Q: The target is a ChrB N-terminal domain-containing protein from Gammaproteobacteria, or possibly one domain of it: MKLWLALVIGLPTANATARMRAWRTLKASGAAVLRDGVYLLPHSQDCLETFQAVEHDILAINGTAYLLPVHDPDGERFAPLFDRREDYMQLHEDIERCLSQLTSQTAQASIKHARKLRKAMTSLNKIDFFPGEVRSQVSAKLSELEQSCASVMTH

The starting design is a 65-residue minibinder: MDEEDFTEEEREEFEENVDDLEDADDDDLREYIRFIRRELRRNPDDPFLKELLRKAKEIYRRRQQ

Predicted complex (target, then binder):
């Protein structure tokens, strides 16, 4: 039975900057929101460290936080919450569009766009806890774009 | 109520929020604004949240043109 991490939190009403920081950290972590104040991640060392850091920050501002190992009751409900296939497919389309628009005249704009796509790929990879072939395919396409951009700049 | 009244930590957090808002797609930007509005219902006079909402709305409006 696969183990998961649940973080159950209550933020104090006063400290707005700390509340925004906690929310931003949780949003960037790729955690699934089961309901307001209840977050879910796979039970990995990196995910554990992320939830522990959030727990520590919340407790430091006198909030409440419980970090709980949990089981998926049916074994099949939690993993689909972390499916990134559609996100990778959208990124792939954006990469192909950028590549199709790349000319010596558009090179500077296309290179800037390719850097944004690399940033997006890096962010998506960080929250792709169950990687599959789509990730490898999109990674290869992004590398192709970057190589094409470099070739245009040198020629 | 002005950014001049923010502590250094508040200013740094504000700048990080603005960077996230500028990088967000339209769906994430709407979610951000919704969250800030919810926080303001809890703390209606909070100067950090007021200024952040003003900035988020400015970014949103700019994208709709």
């Amino acid at each position: 039975m696969k183990l998961w991490l649940a973080l159950v939190i209550g933020l104090p009403t006063a400290n707005a900057t700390a509340r925004m920081r906690a929310w931003r950290t949780l949003k960037a972590s790729g955690a699934a929101v089961l309901r307001d104040g209840v977050y879910l991640l796979p039970h990995s060392q990196d995910c554990l460290e992320t939830f522990q850091a959030v727990e520590h920050d919340i407790l430091a501002i006198n909030g409440t936080a419980y970090l709980l190992p949990v089981h998926d009751p049916d074994g099949e409900r939690f993993a689909p919450l972390f499916d990134r296939r559609e996100d990778y497919m959208q990124l792939h389309e954006d990469i192909e569009r950028c590549l199709s628009q790349l000319t010596s005249q558009t090179a500077q704009a296309s290179i800037k766009h390719a850097r944004k796509l690399r940033k997006a790929m890096t962010s998506l990879n960080k929250i792709d806890f169950f990687p599959g072939e789509v990730r490898s395919q999109v990674s290869a396409k992004l590398s192709e774009l970057e190589q094409s951009c470099a070739s245009v700049m040198t020629h | 109520m002005d950014e001049e009244d923010f502590t250094e930590e508040e200013r740094e957090e504000f700048e990080e929020n603005v960077d996230d808002l500028e990088d967000a797609d339209d769906d994430d930007l709407r979610e951000y604004i919704r969250f800030i509005r919810r926080e303001l219902r809890r703390n209606p006079d909070d100067p950090f949240l007021k200024e952040l909402l003003r900035k988020a709305k400015e970014i949103y409006r700019r994208r709709q043109q």

Where do they meet?

A: Mainly along a target helix, where M20 and W23 offer a nonpolar surface among the positively charged R19, R21, R24 and K27. All three binder helices reach it. The structures and outcomes here are all computed, with no affinity measurements behind them.

Q: What does the binder change D27->T do?

A: Predicted binding is essentially unchanged. Neither side chain at this helix 2 position keeps a contact with the target. Binder Y32 loses its hydrogen bond to target R24 at no apparent cost. The starting design remains the current lead.

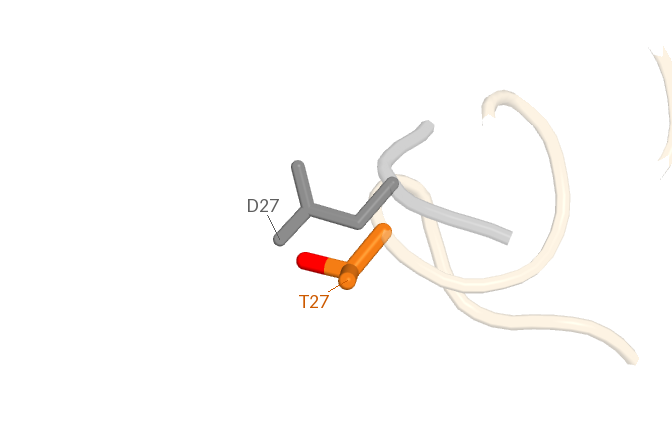
D27->T, old side chain gray and new orange; target residues, blue elsewhere, are too distant to appear. Throughout, dashed lines are the polar contacts of just the one model drawn; the discussion ignores those that don't recur across predictions.

Q: And E31->K/Y32->R, in the same helix?

A: Predicted affinity is far lower. Binder E31 originally touches target W23 and forms a salt bridge with K27, while binder Y32 lies against target M20, W23 and R24. The mutant cannot be placed reliably. Added positive charge may repel this basic surface, but neither change is isolated.

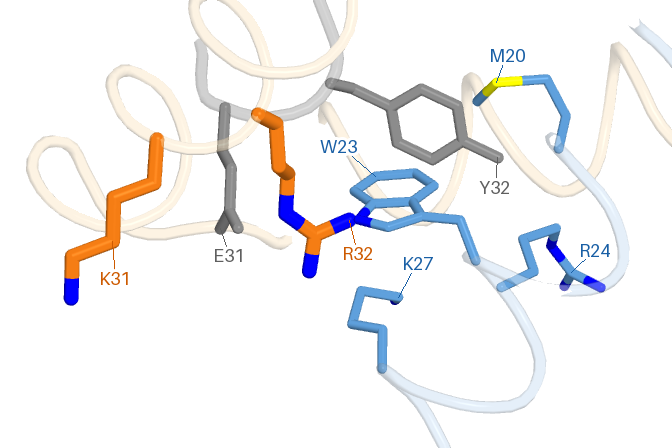
E31->K/Y32->R beside target M20, W23, R24 and K27.

Q: What about E13->L, in helix 1?

A: It is expected to reduce affinity sharply. The glutamate touches target T17 and R21, hydrogen-bonds to the R21 backbone and pairs with R24. Leucine cannot make those polar bonds, which may be why no dependable complex emerges.

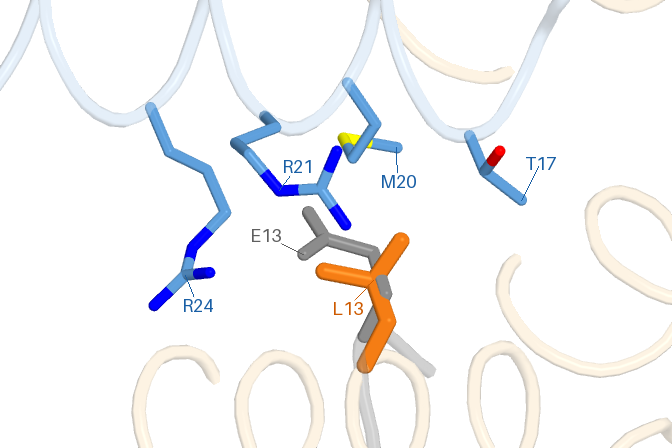
E13->L with target T17, M20, R21 and R24.

Q: How does F35->M fare?

A: It is predicted to bind worse. From helix 2, phenylalanine covers target M20 and W23, whereas methionine reaches only W23. A broad ring probably spans this patch better than a flexible chain.

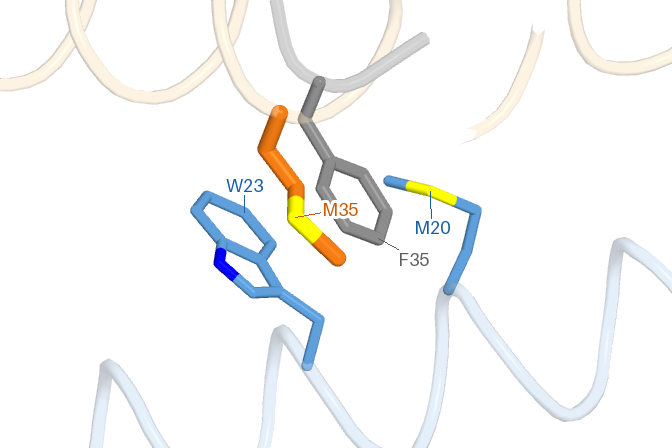
F35->M near target M20 and W23.

Q: And E13->W/L49->D?

A: Predicted binding is greatly reduced, with no trustworthy arrangement to inspect. Tryptophan removes the charge that pairs with target R24. Aspartate puts a charge in helix 3 where leucine rests against nonpolar target A16 and M20. Either could be responsible.

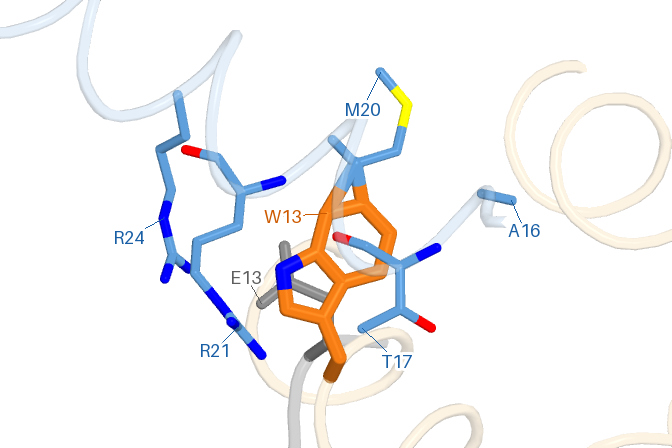
E13->W with target A16, T17, M20, R21 and R24.

Q: What happens with E10->D?

A: Predicted affinity is lower. This helix 1 side chain shortens by one carbon but keeps its charge and still touches target T17, so the contacts leave the loss unexplained.

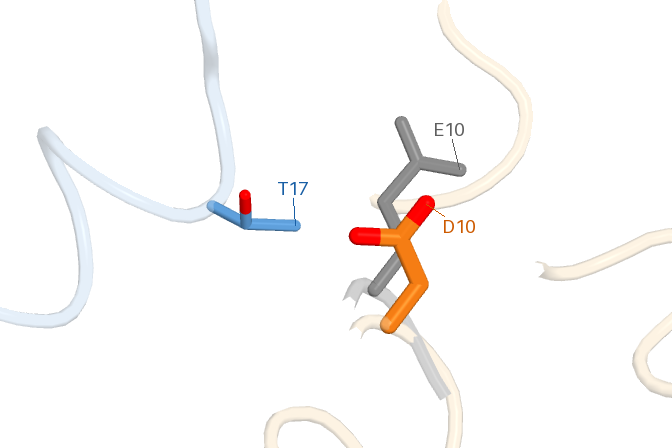
E10->D beside target T17.

Q: And Y32->D?

A: That is predicted to be harmful. Tyrosine's contacts with target M20 and R24 disappear, and aspartate instead hydrogen-bonds to W23 and pairs with K27. Binder R42 gains a hydrogen bond to the target L11 backbone, and binder F48 reaches target A16 and M20. These gains apparently fall short, perhaps because a charge is costly to bury here.

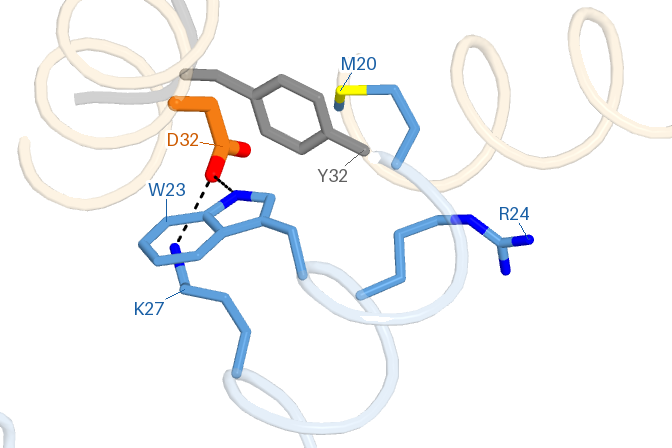
Y32->D among target M20, W23, R24 and K27.

Q: What does E16->Y do?

A: The mutant is predicted to bind far worse. A salt bridge from helix 1 to target R24 becomes simple packing. Binder N17 gains a hydrogen bond to that arginine, but binder E13 and Y32 lose theirs to target R21 and R24, respectively. Negative charge seems important here.

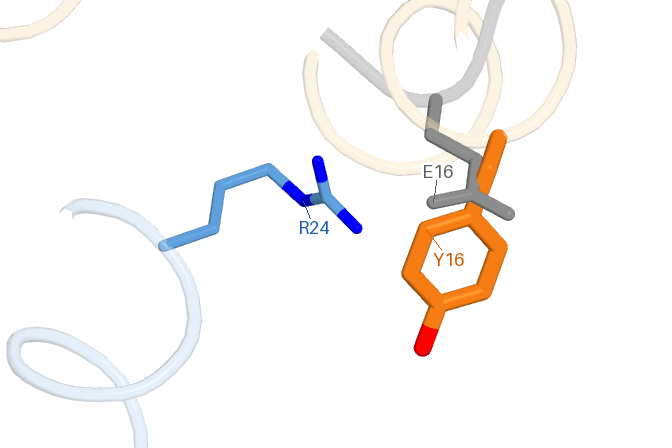
E16->Y next to target R24.

Q: And E10->R/L52->I?

A: Predicted affinity is much lower, and the binder's placement becomes uncertain. Originally, binder E10 meets target T17, and binder L52, in helix 3, meets target M20. The charge reversal or isoleucine's different branching could be to blame.

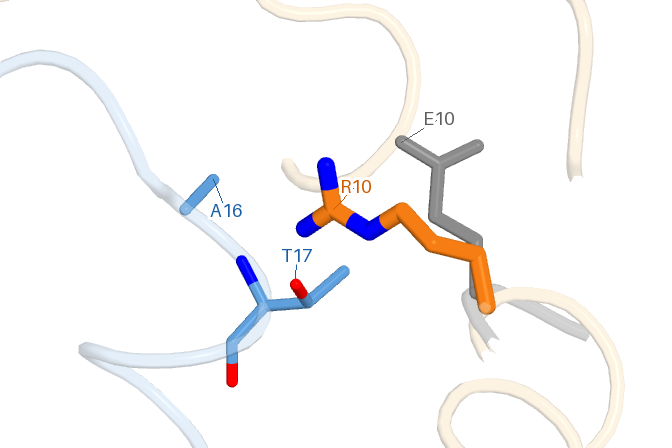
E10->R, overlaid on the earlier design's pose, with target A16 and T17.

Q: What about D46->S, in the loop before helix 3?

A: Predicted binding is greatly improved, and this becomes the current lead. Both side chains only graze target A16. Elsewhere, binder R42 gains contact with target T13 and a salt bridge to target D36, binder F48 reaches target A16, and binder Y32 loses its hydrogen bond to target R24. Serine may act indirectly, letting its neighbours settle closer.

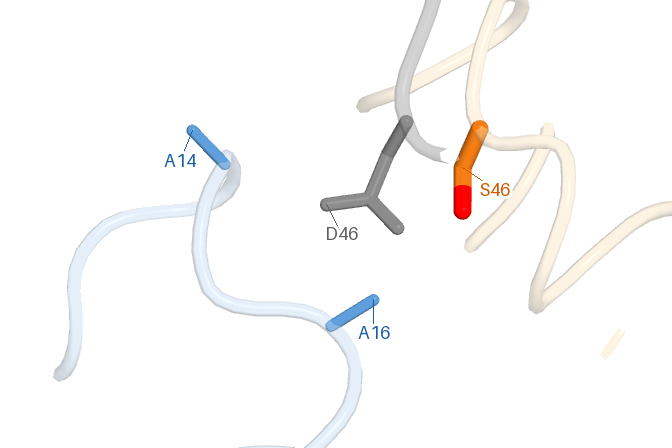
D46->S near target A14 and A16.

Q: On that background, what does D28->Q/Y32->P do?

A: The pair is predicted to be harmless, though it is not kept. Glutamine gives up the salt bridge to target K27, and proline retains target W23 but loses M20 and R24. Binder D25 also approaches the similarly charged target D94. Since proline tends to disturb helices too, this tolerance has no clear explanation.

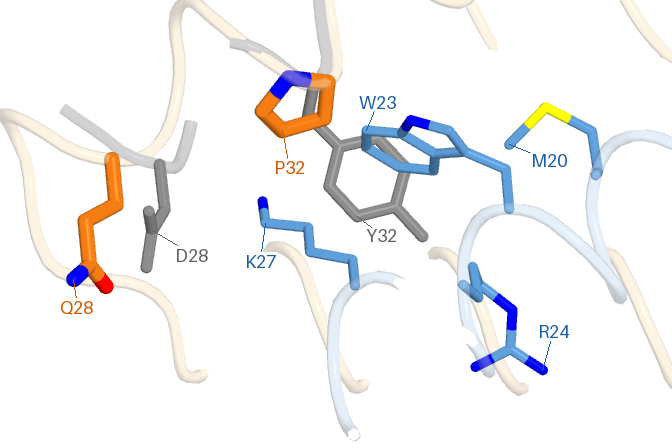
D28->Q/Y32->P with target M20, W23, R24 and K27.

Q: And D27->T, now alongside S46?

A: Predicted affinity again stays about level, and the current lead stands. Neither residue engages the target consistently.

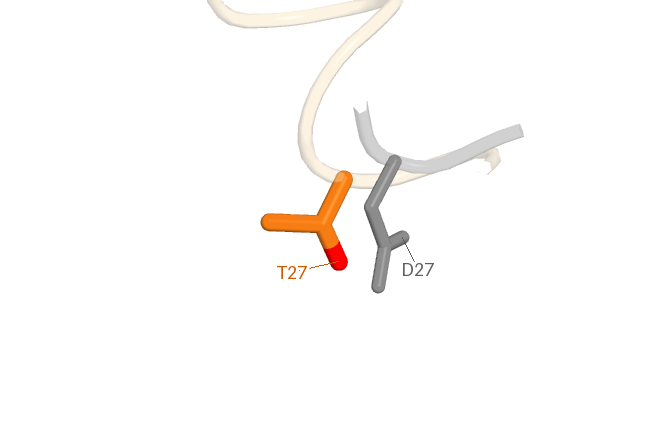
D27->T, with no target residue near enough to show.

Q: How about R42->K, in helix 2?

A: Predicted binding is about the same, so arginine stays. Lysine likewise touches target T13, pairs with D36 and sits near the positive R19, suggesting that either basic side chain serves.

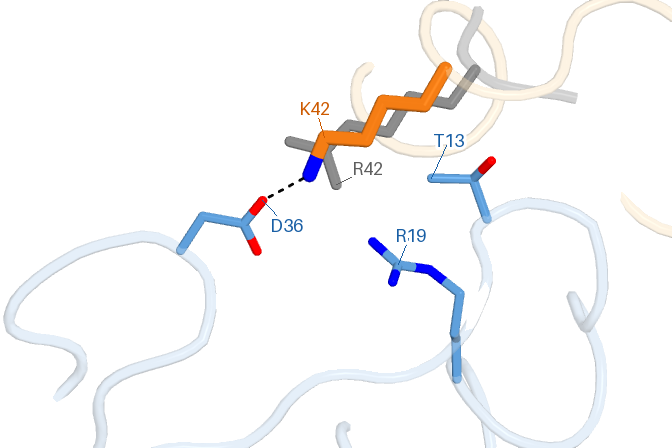
R42->K beside target T13, R19 and D36.

Q: And N17->H/D20->S, in helix 1?

A: Together they are expected to reduce affinity greatly. Histidine keeps asparagine's contact with target R24 and adds M20, but serine forfeits a salt bridge to R24. Among other shifts, binder R42 loses target D36, and binder F48 loses target A16. Lost charge pairing is a plausible cause, though histidine may contribute.

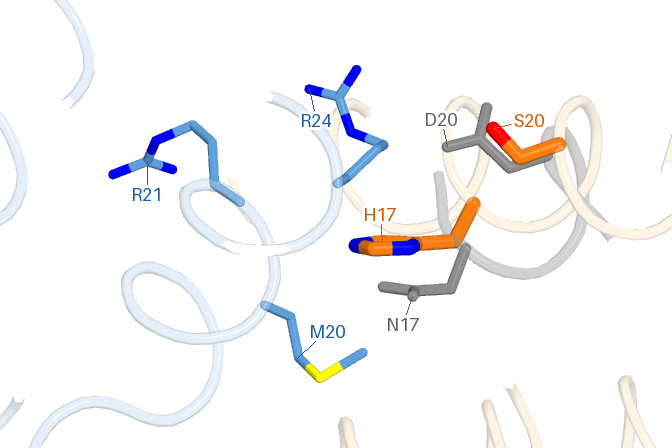
N17->H/D20->S with target M20, R21 and R24.

Q: What comes of R42->W/N43->I?

A: Predicted binding is reduced. Tryptophan drops the links to target T13 and D36 and only brushes R19. In the adjoining loop, isoleucine lies against target T13, A14 and A16 but lacks asparagine's hydrogen bond to the T13 backbone. The extra nonpolar contact seems not to repay the lost polar bonds.

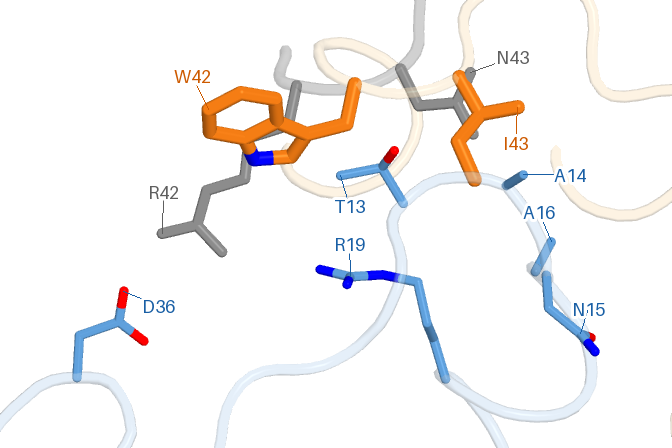
R42->W/N43->I near target T13, A14, A16, R19 and D36.

Q: And F48->Y, in helix 3?

A: It is predicted to be very harmful. Phenylalanine contacts target A16, T17 and M20, while tyrosine keeps only T17. Despite some new contacts elsewhere, binder E13 loses its hydrogen bond to target R21, and binder R42 its bridge to target D36. The added hydroxyl may fit poorly and shift the binder.

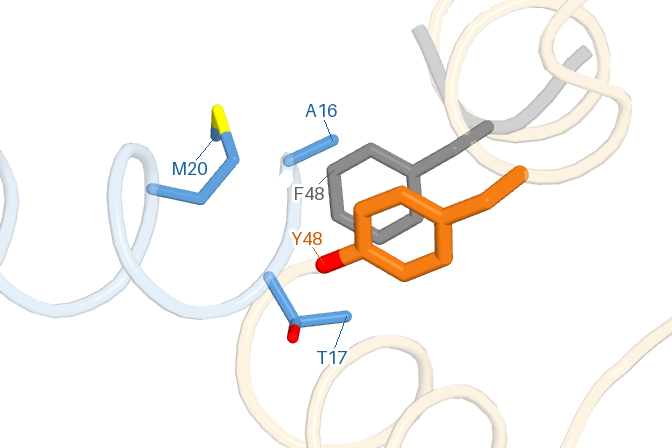
F48->Y with target A16, T17 and M20.

Q: What about D28->E/E39->Y, in helix 2?

A: This mutant is predicted to bind much worse, and its contacts cannot be read reliably. The original acids pair with target K27 and R19, respectively. Only position 39 loses its charge, making it a reasonable but unproven suspect.

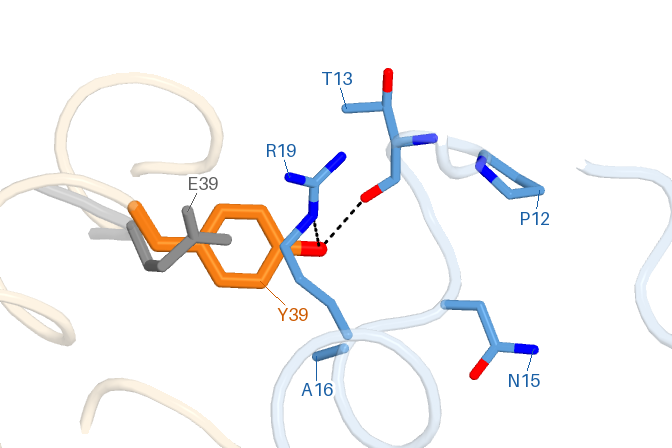
E39->Y near target P12, T13, N15, A16 and R19.

Q: And D20->E?

A: Predicted affinity hardly moves, and the change is not adopted. Glutamate preserves the salt bridge to target R24 and adds some packing against it, so either length of acid appears acceptable.

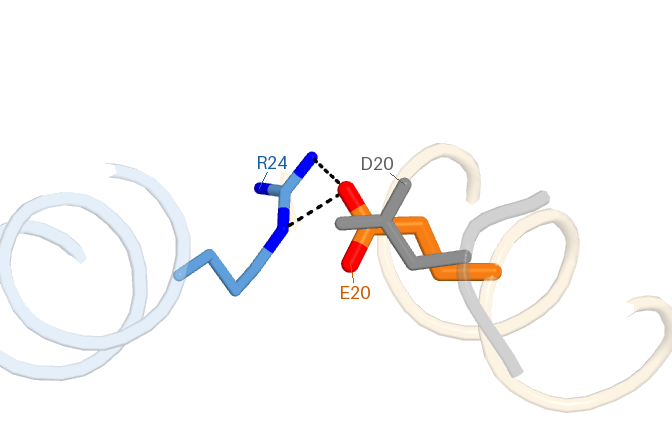
D20->E beside target R24.

Q: What does D25->L/Y32->R do?

A: It is expected to enhance affinity, and becomes the current lead. In the loop before helix 2, aspartate has no lasting partner, whereas leucine nestles against target L117 and A120. Arginine keeps target W23 and trades packing with M20 and R24 for K27, lying near the positive charges of R24 and K27. Binder D28 and E31 lose some packing. The new hydrophobic contact may outweigh the repulsion, but neither change is tested alone.

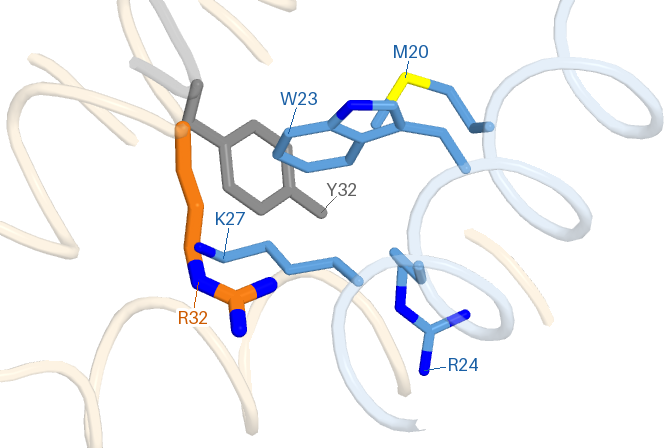
Y32->R among target M20, W23, R24 and K27.

Q: Which design is best overall?

A: The one carrying D25->L/Y32->R/D46->S, which has a confidently modelled interface and is predicted to bind far better than the start: MDEEDFTEEEREEFEENVDDLEDALDDDLRERIRFIRRELRRNPDSPFLKELLRKAKEIYRRRQQ

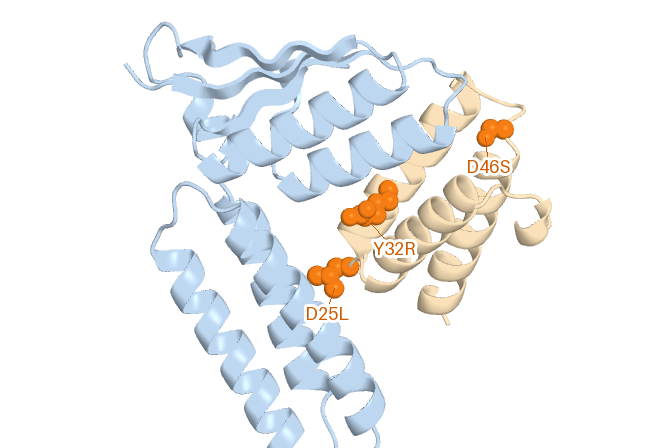
The final complex, target pale blue and binder pale orange, with changed side chains as orange spheres.

Q: What does this target want from a binder?

A: The predictions favor acids around a nonpolar centre. Binder E13, E16 and an acid at 20 pair with target R24, and binder E39 with target R19. Binder F35 and F48, alongside I36 and L49, cover the patch around target M20.

At the edges, they favor serine over aspartate at binder position 46, glutamate at 10, and probably a basic residue at 42 and leucine at 25. Position 27 accepts threonine, while the effect of replacing Y32 varies with the substitute and the accompanying changes.

They argue against removing the acids that face the target's arginines, making binder positions 31 and 32 both positive, and probably putting a charge at 49. Even modest swaps, methionine at 35 or tyrosine at 48, lower predicted affinity.